# Substitutions in a minibinder against GTP cyclohydrolase 1

Target, GTP cyclohydrolase 1 from Actinomycetes (possibly one domain of the protein): MTTLEIRPRDTVSPIPDTVAAEAAARDFLAALGVDADTPGTLETPGRMARAWAEMLTPREFEMTTFPNDEGYDELVVVGDIPVQSLCEHHMLPFTGAAHVGYLPGDRILGLSKFARVVEMFARRPQVQERLTRQVADWLDEHLAPRGVGVVIEAGHSCMSLRGARATGALTRTTALSGELRSDAALRAEFLSSVGGAR

Starting design, a 79-residue minibinder: SVEYIDDKNYDIYLITADSDEEYYDYLDQIGELFGLDLSEVKPAPKATHLAFKKGIFYTLSVDKDKYTIELKIPKNLNQ

A model of the two together, with the target as the first chain:
Amino acid sequence: MTTLEIRPRDTVSPIPDTVAAEAAARDFLAALGVDADTPGTLETPGRMARAWAEMLTPREFEMTTFPNDEGYDELVVVGDIPVQSLCEHHMLPFTGAAHVGYLPGDRILGLSKFARVVEMFARRPQVQERLTRQVADWLDEHLAPRGVGVVIEAGHSCMSLRGARATGALTRTTALSGELRSDAALRAEFLSSVGGAR
Amino acid sequence: SVEYIDDKNYDIYLITADSDEEYYDYLDQIGELFGLDLSEVKPAPKATHLAFKKGIFYTLSVDKDKYTIELKIPKNLNQ
């Protein structure tokens, strides 16, 4: 048997150090003039560390794709998938919803699994356009669909908390591939199905 | 056999095995290198297995007794 020649694991650091993160959060708050020694703030550095670690730690998953033996060829849309992510520019949250559609081709995926794909990419430092593209590209790669569409609508804390002028604004990003990009009728069908959702 | 692909965003290892024994030997080596347990995963011709574990994307498939294991290792957390 051939020995695998893969880089040693010791060059990868995938696990957050929440003890170090808590100490850094305490120092961060102190530098900003926040008193973290009151009854209401004693636990704040630890809570910050754990909250940010959660948002930066994609959950592990396993799933199976299957052949499209039934030949289903109509648009499938899984809407209102929660999005919670961190804008890489300020590490401030953006939150909203993702709507995922595909035209089945060679392979299909259980409908409950689309939320896991979105979460996998969302629990990272992100840019909303990149998150949208990553979900679409993953589906293209693993399902070989006739087309994919992903729409994310999200509010950004940096727009609502800083500058004040964009309170309530939603940013919409779209990634389309295959027939959902090239066929105007199919594209319109997909976009209309997500435009009135909720 | 093992092929390395240096993508912009990933270190990709495409591993092929021509028998159950070779496939499980590769899975054991992967598990040892990355500290995880894939040793009981066996894809079927009609059921490709996908996983995301310890920051690595896995695709496990088989076609006519030829197994393919793809590891996509992100080059940084932003992938």

The site had two main parts. The first was the target's edge strand, F61 to T65, which paired with binder strand 3 through backbone hydrogen bonds. From that strand, binder L50 and F52 reached a largely hydrophobic surface that included target M120, W138 and H142, while binder K53 lay by the acidic target residues E60 and E62. The second part was the target's N-terminal loop, whose M1, L4 and I6 rested against binder helix 1 and neighboring strands.

All structures and binding effects described here were predicted by computation, and none was measured. Each step was compared with the parent sequence, meaning the best design up to that point.

## L33->E + T48->K

The variant carrying L33->E + T48->K underperformed the starting design in silico. In helix 1, E33 still met target I6, but offered a carboxylate where leucine had offered hydrocarbon. In strand 3, K48 kept the backbone pairing with target T65 and came against target R107, bringing like charges together. The salt bridge from binder K46 to target D69 also disappeared, as did the contacts of binder E22 with target M1 and binder L50 with target T65. Either new charge could have been unfavorable, and the step did not separate them.

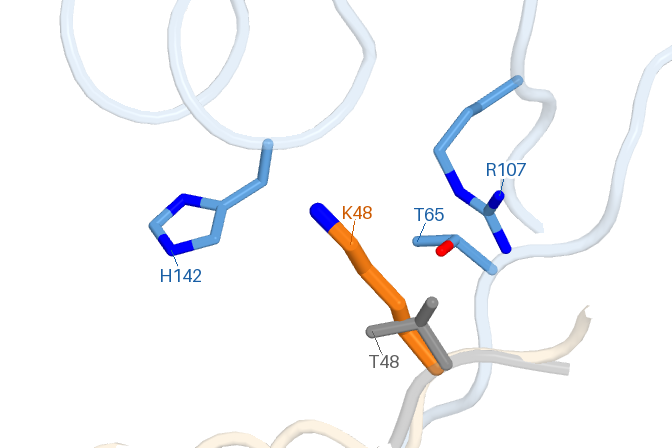
T48->K with target T65, R107 and H142; in the close-ups, the old side chain is gray, the new one orange and the target's residues blue. Each close-up shows one of several predicted models, with close polar atoms joined by dashes; some don't hold up in repeat predictions, and the text doesn't count them.

## K53->A

Predicted affinity decreased with K53->A. At the end of strand 3, the lysine had lain against target E60 and E62 and formed a salt bridge with E62. Alanine reached only E60, and binder E22 and L50 again slipped from target M1 and T65, respectively. A long, positive side chain probably suited this acidic patch better than a methyl group. The starting design remained the parent sequence.

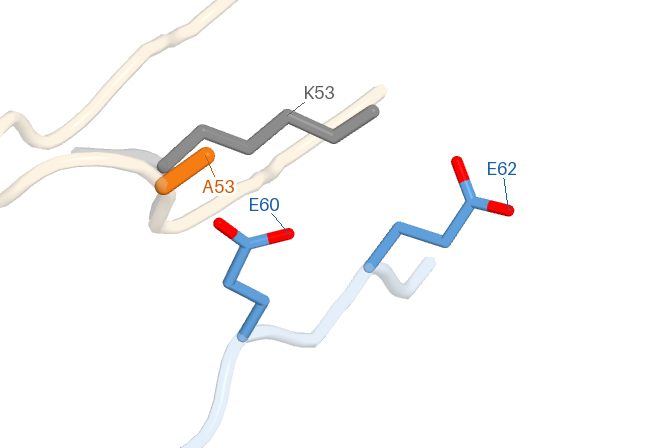
K53->A with target E60 and E62.

## A51->M

A51->M outperformed the starting design in silico and was carried forward. Both residues at this strand 3 position contacted target E62, but methionine's flexible chain could plausibly cover more of the glutamate's aliphatic portion. Elsewhere, binder Y10 gained a hydrogen bond to target E141, and binder F34 extended its reach to target R7 and P8. Binder V2 and L33 lost touch with target L4 and I6, and the salt bridge between binder K46 and target D69 opened. The benefit may therefore have come partly from a resettling of the wider interface.

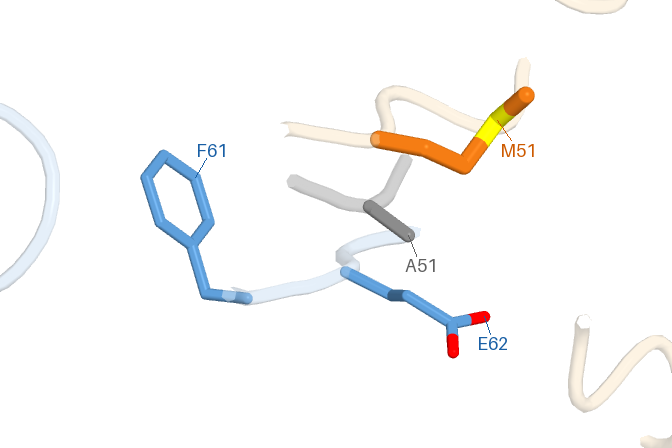
A51->M with target F61 and E62.

## T59->V

With T59->V, predicted affinity was essentially unchanged, and the substitution was not adopted at this step. Binder position 59, in strand 4, only grazed target H142 as either threonine or valine. Exchanging a hydroxyl for a methyl preserved the branched shape, and a new contact between binder I56 and target T11 brought no evident advantage.

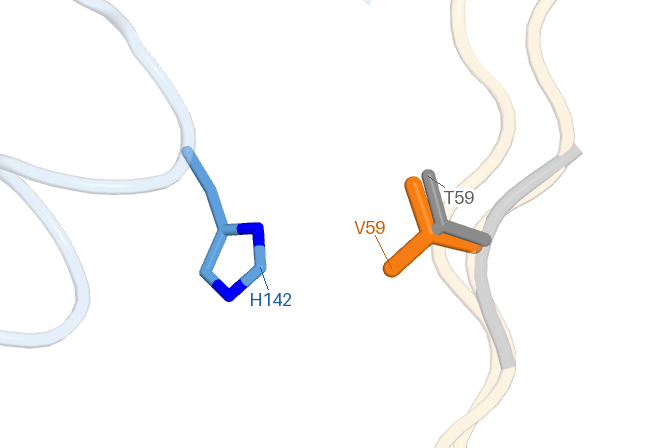
T59->V with target H142.

## D25->W + F52->I

Combining D25->W + F52->I caused a large decrease in predicted affinity, and the pair was discarded. The complex could no longer be modelled reliably, so the new contacts were unknown. In the parent sequence, D25 of helix 1 had touched target M1. F52 had paired its backbone with target F61 and set its ring against target P58, F61 and M120. A shorter, branched isoleucine may have filled that space poorly, or tryptophan may have crowded the target's N-terminus; neither was tested alone.

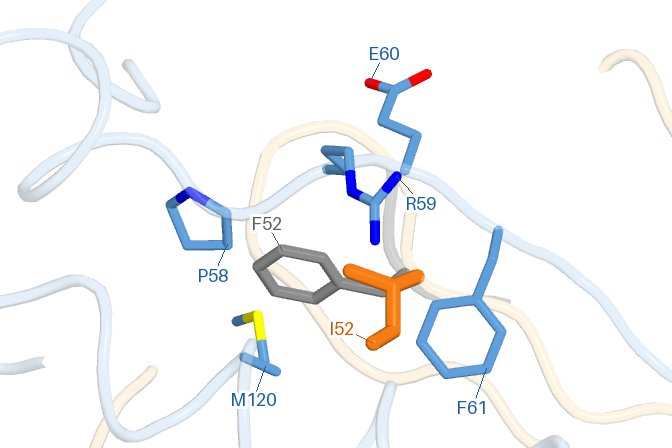
F52->I with target P58, R59, E60, F61 and M120.

## F34->Y + K46->Y

The F34->Y + K46->Y variant underperformed the parent sequence by a wide margin in silico and was dropped. Its placement on the target was too uncertain to interpret. F34, in helix 1, had rested against target I6, R7 and P8, where an added hydroxyl might have been buried without a partner. K46, in strand 3, had lain against target P67 near the acidic D69, and tyrosine replaced its flexible, charged chain with a ring. Either substitution, or both, could have been responsible.

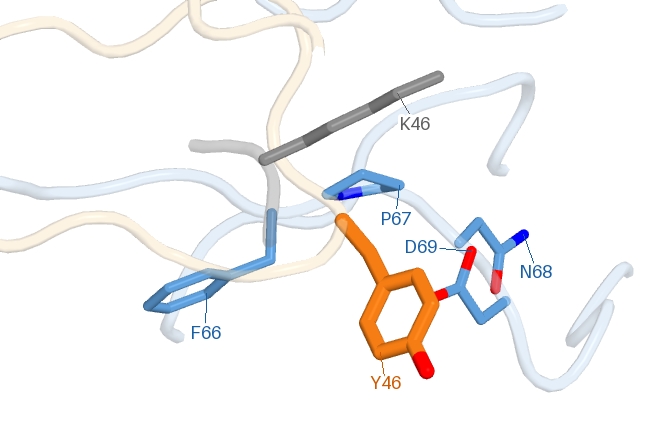
K46->Y, with the variant laid onto the earlier design's pose, and target F66, P67, N68 and D69.

## L36->M

Predicted affinity increased with L36->M, which joined M51 in the parent sequence. This binder loop position made only marginal contact with target E62 before and after. Binder F57 gained a contact with target F61, while binder K53 lost its salt bridge to target E62. Direct contacts did little to explain the gain, although an unbranched methionine may have let the loop and its neighbors settle more comfortably.

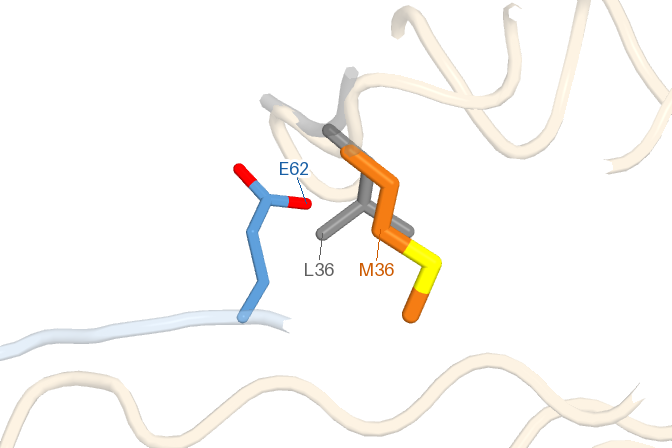
L36->M with target E62.

## A47->W

A47->W underperformed in silico, so alanine stayed. At this strand 3 position, alanine had touched target F66. Tryptophan reached target T64 as well, and binder V41 also moved against T64. However, binder E40 and A44 lost their respective contacts with target T64 and F66, and binder T48 lost a backbone hydrogen bond to target T65. The indole apparently won its extra contact by displacing neighbors that already fitted.

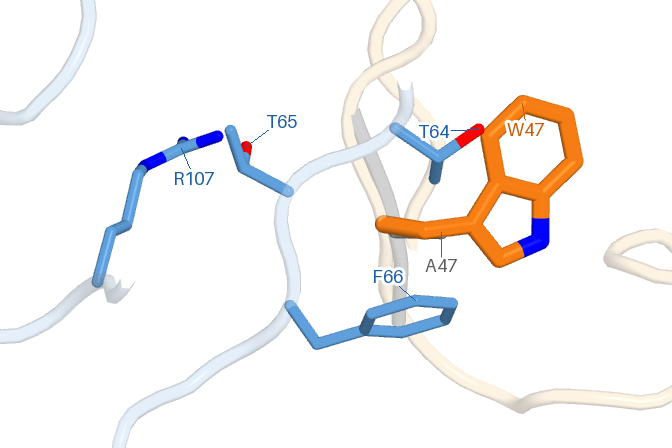
A47->W with target T64, T65, F66 and R107.

## L71->I

L71->I performed on a par with the parent sequence in silico and was not kept. Both isomers contacted target I6 from strand 5, and binder I15 also reached I6 in the variant. This hydrophobic patch seemed indifferent to where the side chain branched.

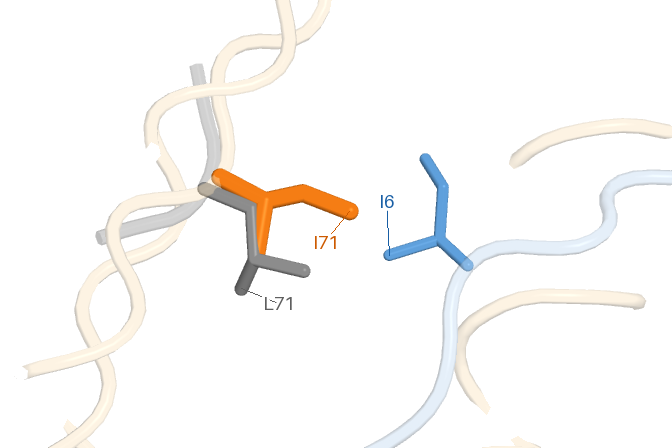
L71->I with target I6.

## K53->R

Predicted affinity held about level after K53->R, and lysine was retained. Each residue lay against target E60, though in the variant binder L77 lost contact with target V12. Together with the earlier alanine result, this suggested that a long, basic side chain suited position 53, with no preference between amine and guanidinium.

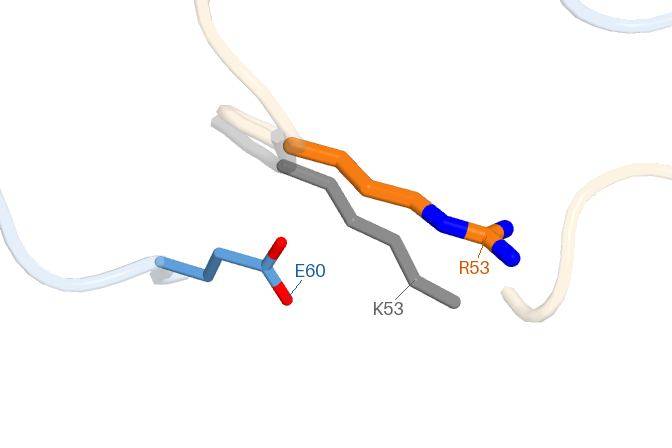
K53->R with target E60.

## Y10->F + Y13->H

Y10->F + Y13->H made no appreciable difference in silico, and the parent sequence stood. Both positions were in binder strand 2. Without the tyrosine hydroxyl, F10 could not hydrogen-bond to target E141 and only brushed it, while H13 preserved the contact with target I6. Binder L77 again drew away from target V12. Unless the substitutions offset one another, the bond to E141 contributed little, perhaps because water could replace it.

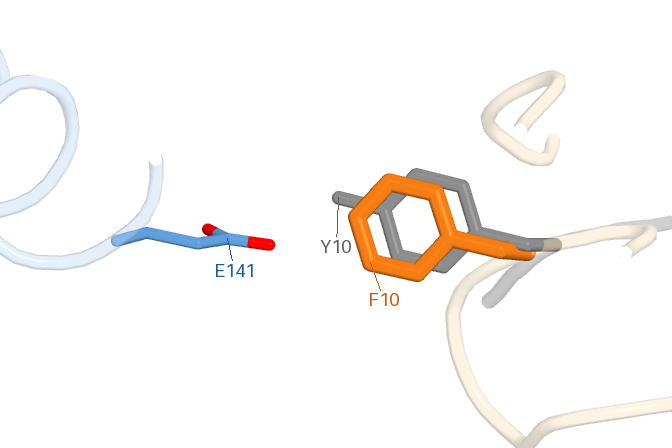
Y10->F with target E141.

## M36->S

M36->S decreased predicted affinity and was set aside. Serine, like methionine, hardly reached target E62. Binder E40 gained a hydrogen bond to target T64, and binder K53 recovered its salt bridge with target E62. Meanwhile, binder E21 and E22 lost target M1, and binder F34 lost target I6. Across leucine, methionine and serine, the likeliest reading was that position 36 acted indirectly, with a long, flexible, nonpolar chain best supporting the surrounding structure. Restoring the salt bridge was not enough to compensate.

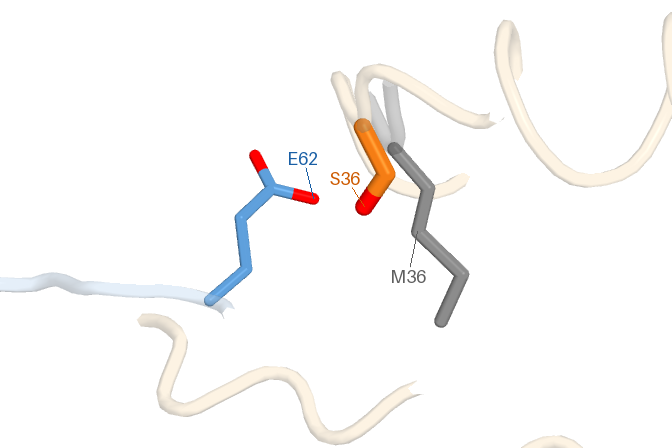
M36->S with target E62.

## E22->Y

Predicted affinity decreased sharply with E22->Y, which was not carried forward. The glutamate in helix 1 had touched target M1, whereas tyrosine found no consistent partner. Changes spread well beyond that position: binder Y10 and D37 lost hydrogen bonds to target E141 and E62, respectively, and binder F34 left target R7. New interactions of binder V2, K46 and K53 with target L4, R107 and E62, respectively, did not make up for this. The pattern suggested a shifted binding pose, but the local contacts did not explain so large a penalty.

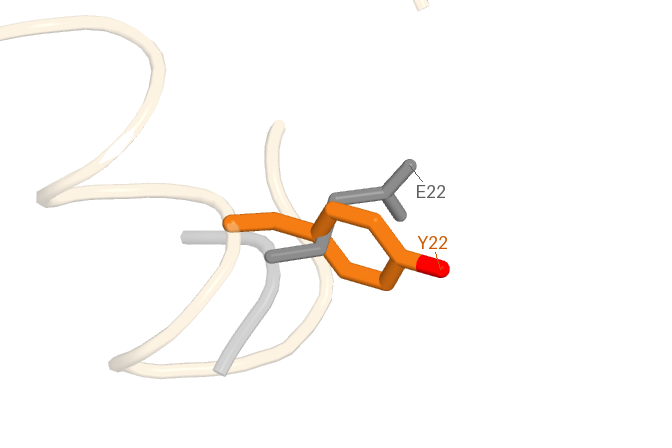
E22->Y, with the old binder laid onto the new pose and no target residue close enough to be drawn.

## L50->F + T59->V

Together, L50->F + T59->V outperformed the parent sequence in silico, and both were carried forward. In strand 3, F50 preserved leucine's backbone pairing with target M63 and its contacts with target M63, W138 and H142, and it also reached target T65. V59 remained at the fringe of target H142, and binder Q29 lost contact with target T3. A broader ring plausibly fitted well beside the target's tryptophan and histidine. T59->V alone had been neutral in an earlier parent sequence, which pointed toward F50, but L50->F was never tested by itself and the two may have cooperated.

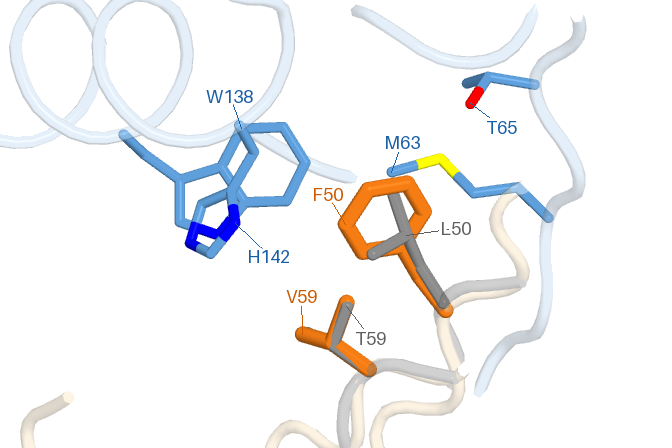
L50->F + T59->V with target M63, T65, W138 and H142.

## A47->H

The A47->H variant underperformed badly in silico and left the parent sequence in place. Histidine kept the contact with target F66, reached target T64 and hydrogen-bonded to the backbone of target T65. As with tryptophan, however, binder E40 and A44 lost target T64 and F66, and this time binder K46 also lost target P67. Two different rings had disturbed the same neighbors, which suggested that position 47 had little room to spare.

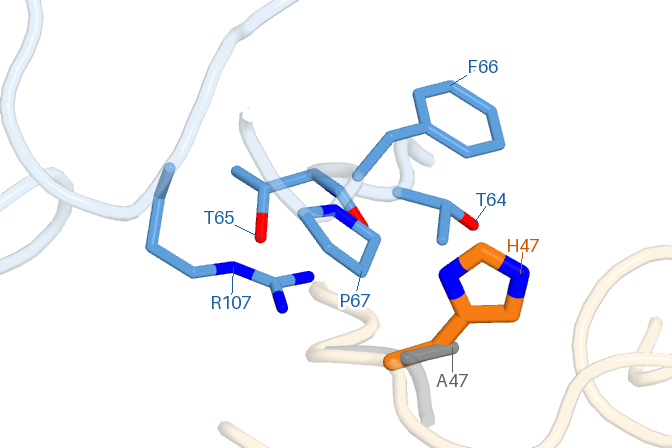
A47->H with target T64, T65, F66, P67 and R107.

## The resulting design

The best design carried L36->M + L50->F + A51->M + T59->V. It far outperformed the starting design in silico, and its interface was predicted with confidence.

Final sequence: SVEYIDDKNYDIYLITADSDEEYYDYLDQIGELFGMDLSEVKPAPKATHFMFKKGIFYVLSVDKDKYTIELKIPKNLNQ

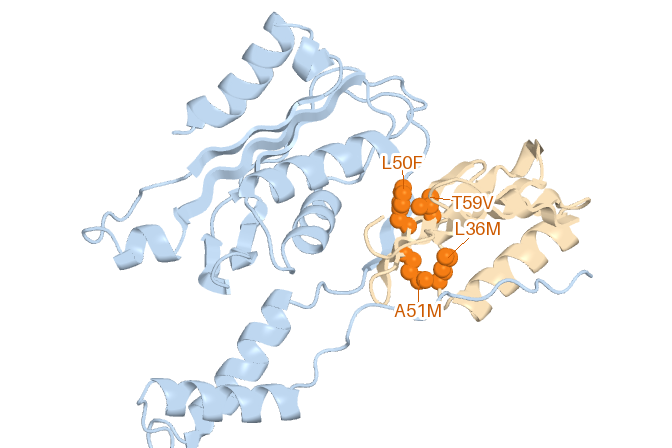
The whole final complex, with the target in pale blue, the binder in pale orange and the side chains that differ from the start as orange spheres.

## What the target wants from a binder

The predictions favored a binder strand paired with the target's edge strand, with binder positions 48, 50 and 52 bonded to the backbone of target T65, M63 and F61. The best design placed phenylalanine at 50, against target M63, W138 and H142, and at 52, against target P58, F61 and M120, although neither ring was tested in isolation. Along the same binder strand, the models preferred a small alanine at 47, methionine over alanine at 51, and lysine or arginine at 53 beside target E60.

The target's N-terminal L4, I6 and P8 were covered by hydrophobic and aromatic binder residues, including I15, Y26, I30 and F34. Methionine was favored at binder position 36, probably as structural support. Conservative substitutions at binder positions 10, 13, 59 and 71 were tolerated.

The predictions argued against rings at binder position 47, tyrosine at 22, serine at 36 and alanine at 53. They also disfavored L33->E + T48->K, D25->W + F52->I and F34->Y + K46->Y as pairs. An added hydrogen bond or salt bridge did not raise predicted affinity in variants where neighboring residues lost their fit against the target.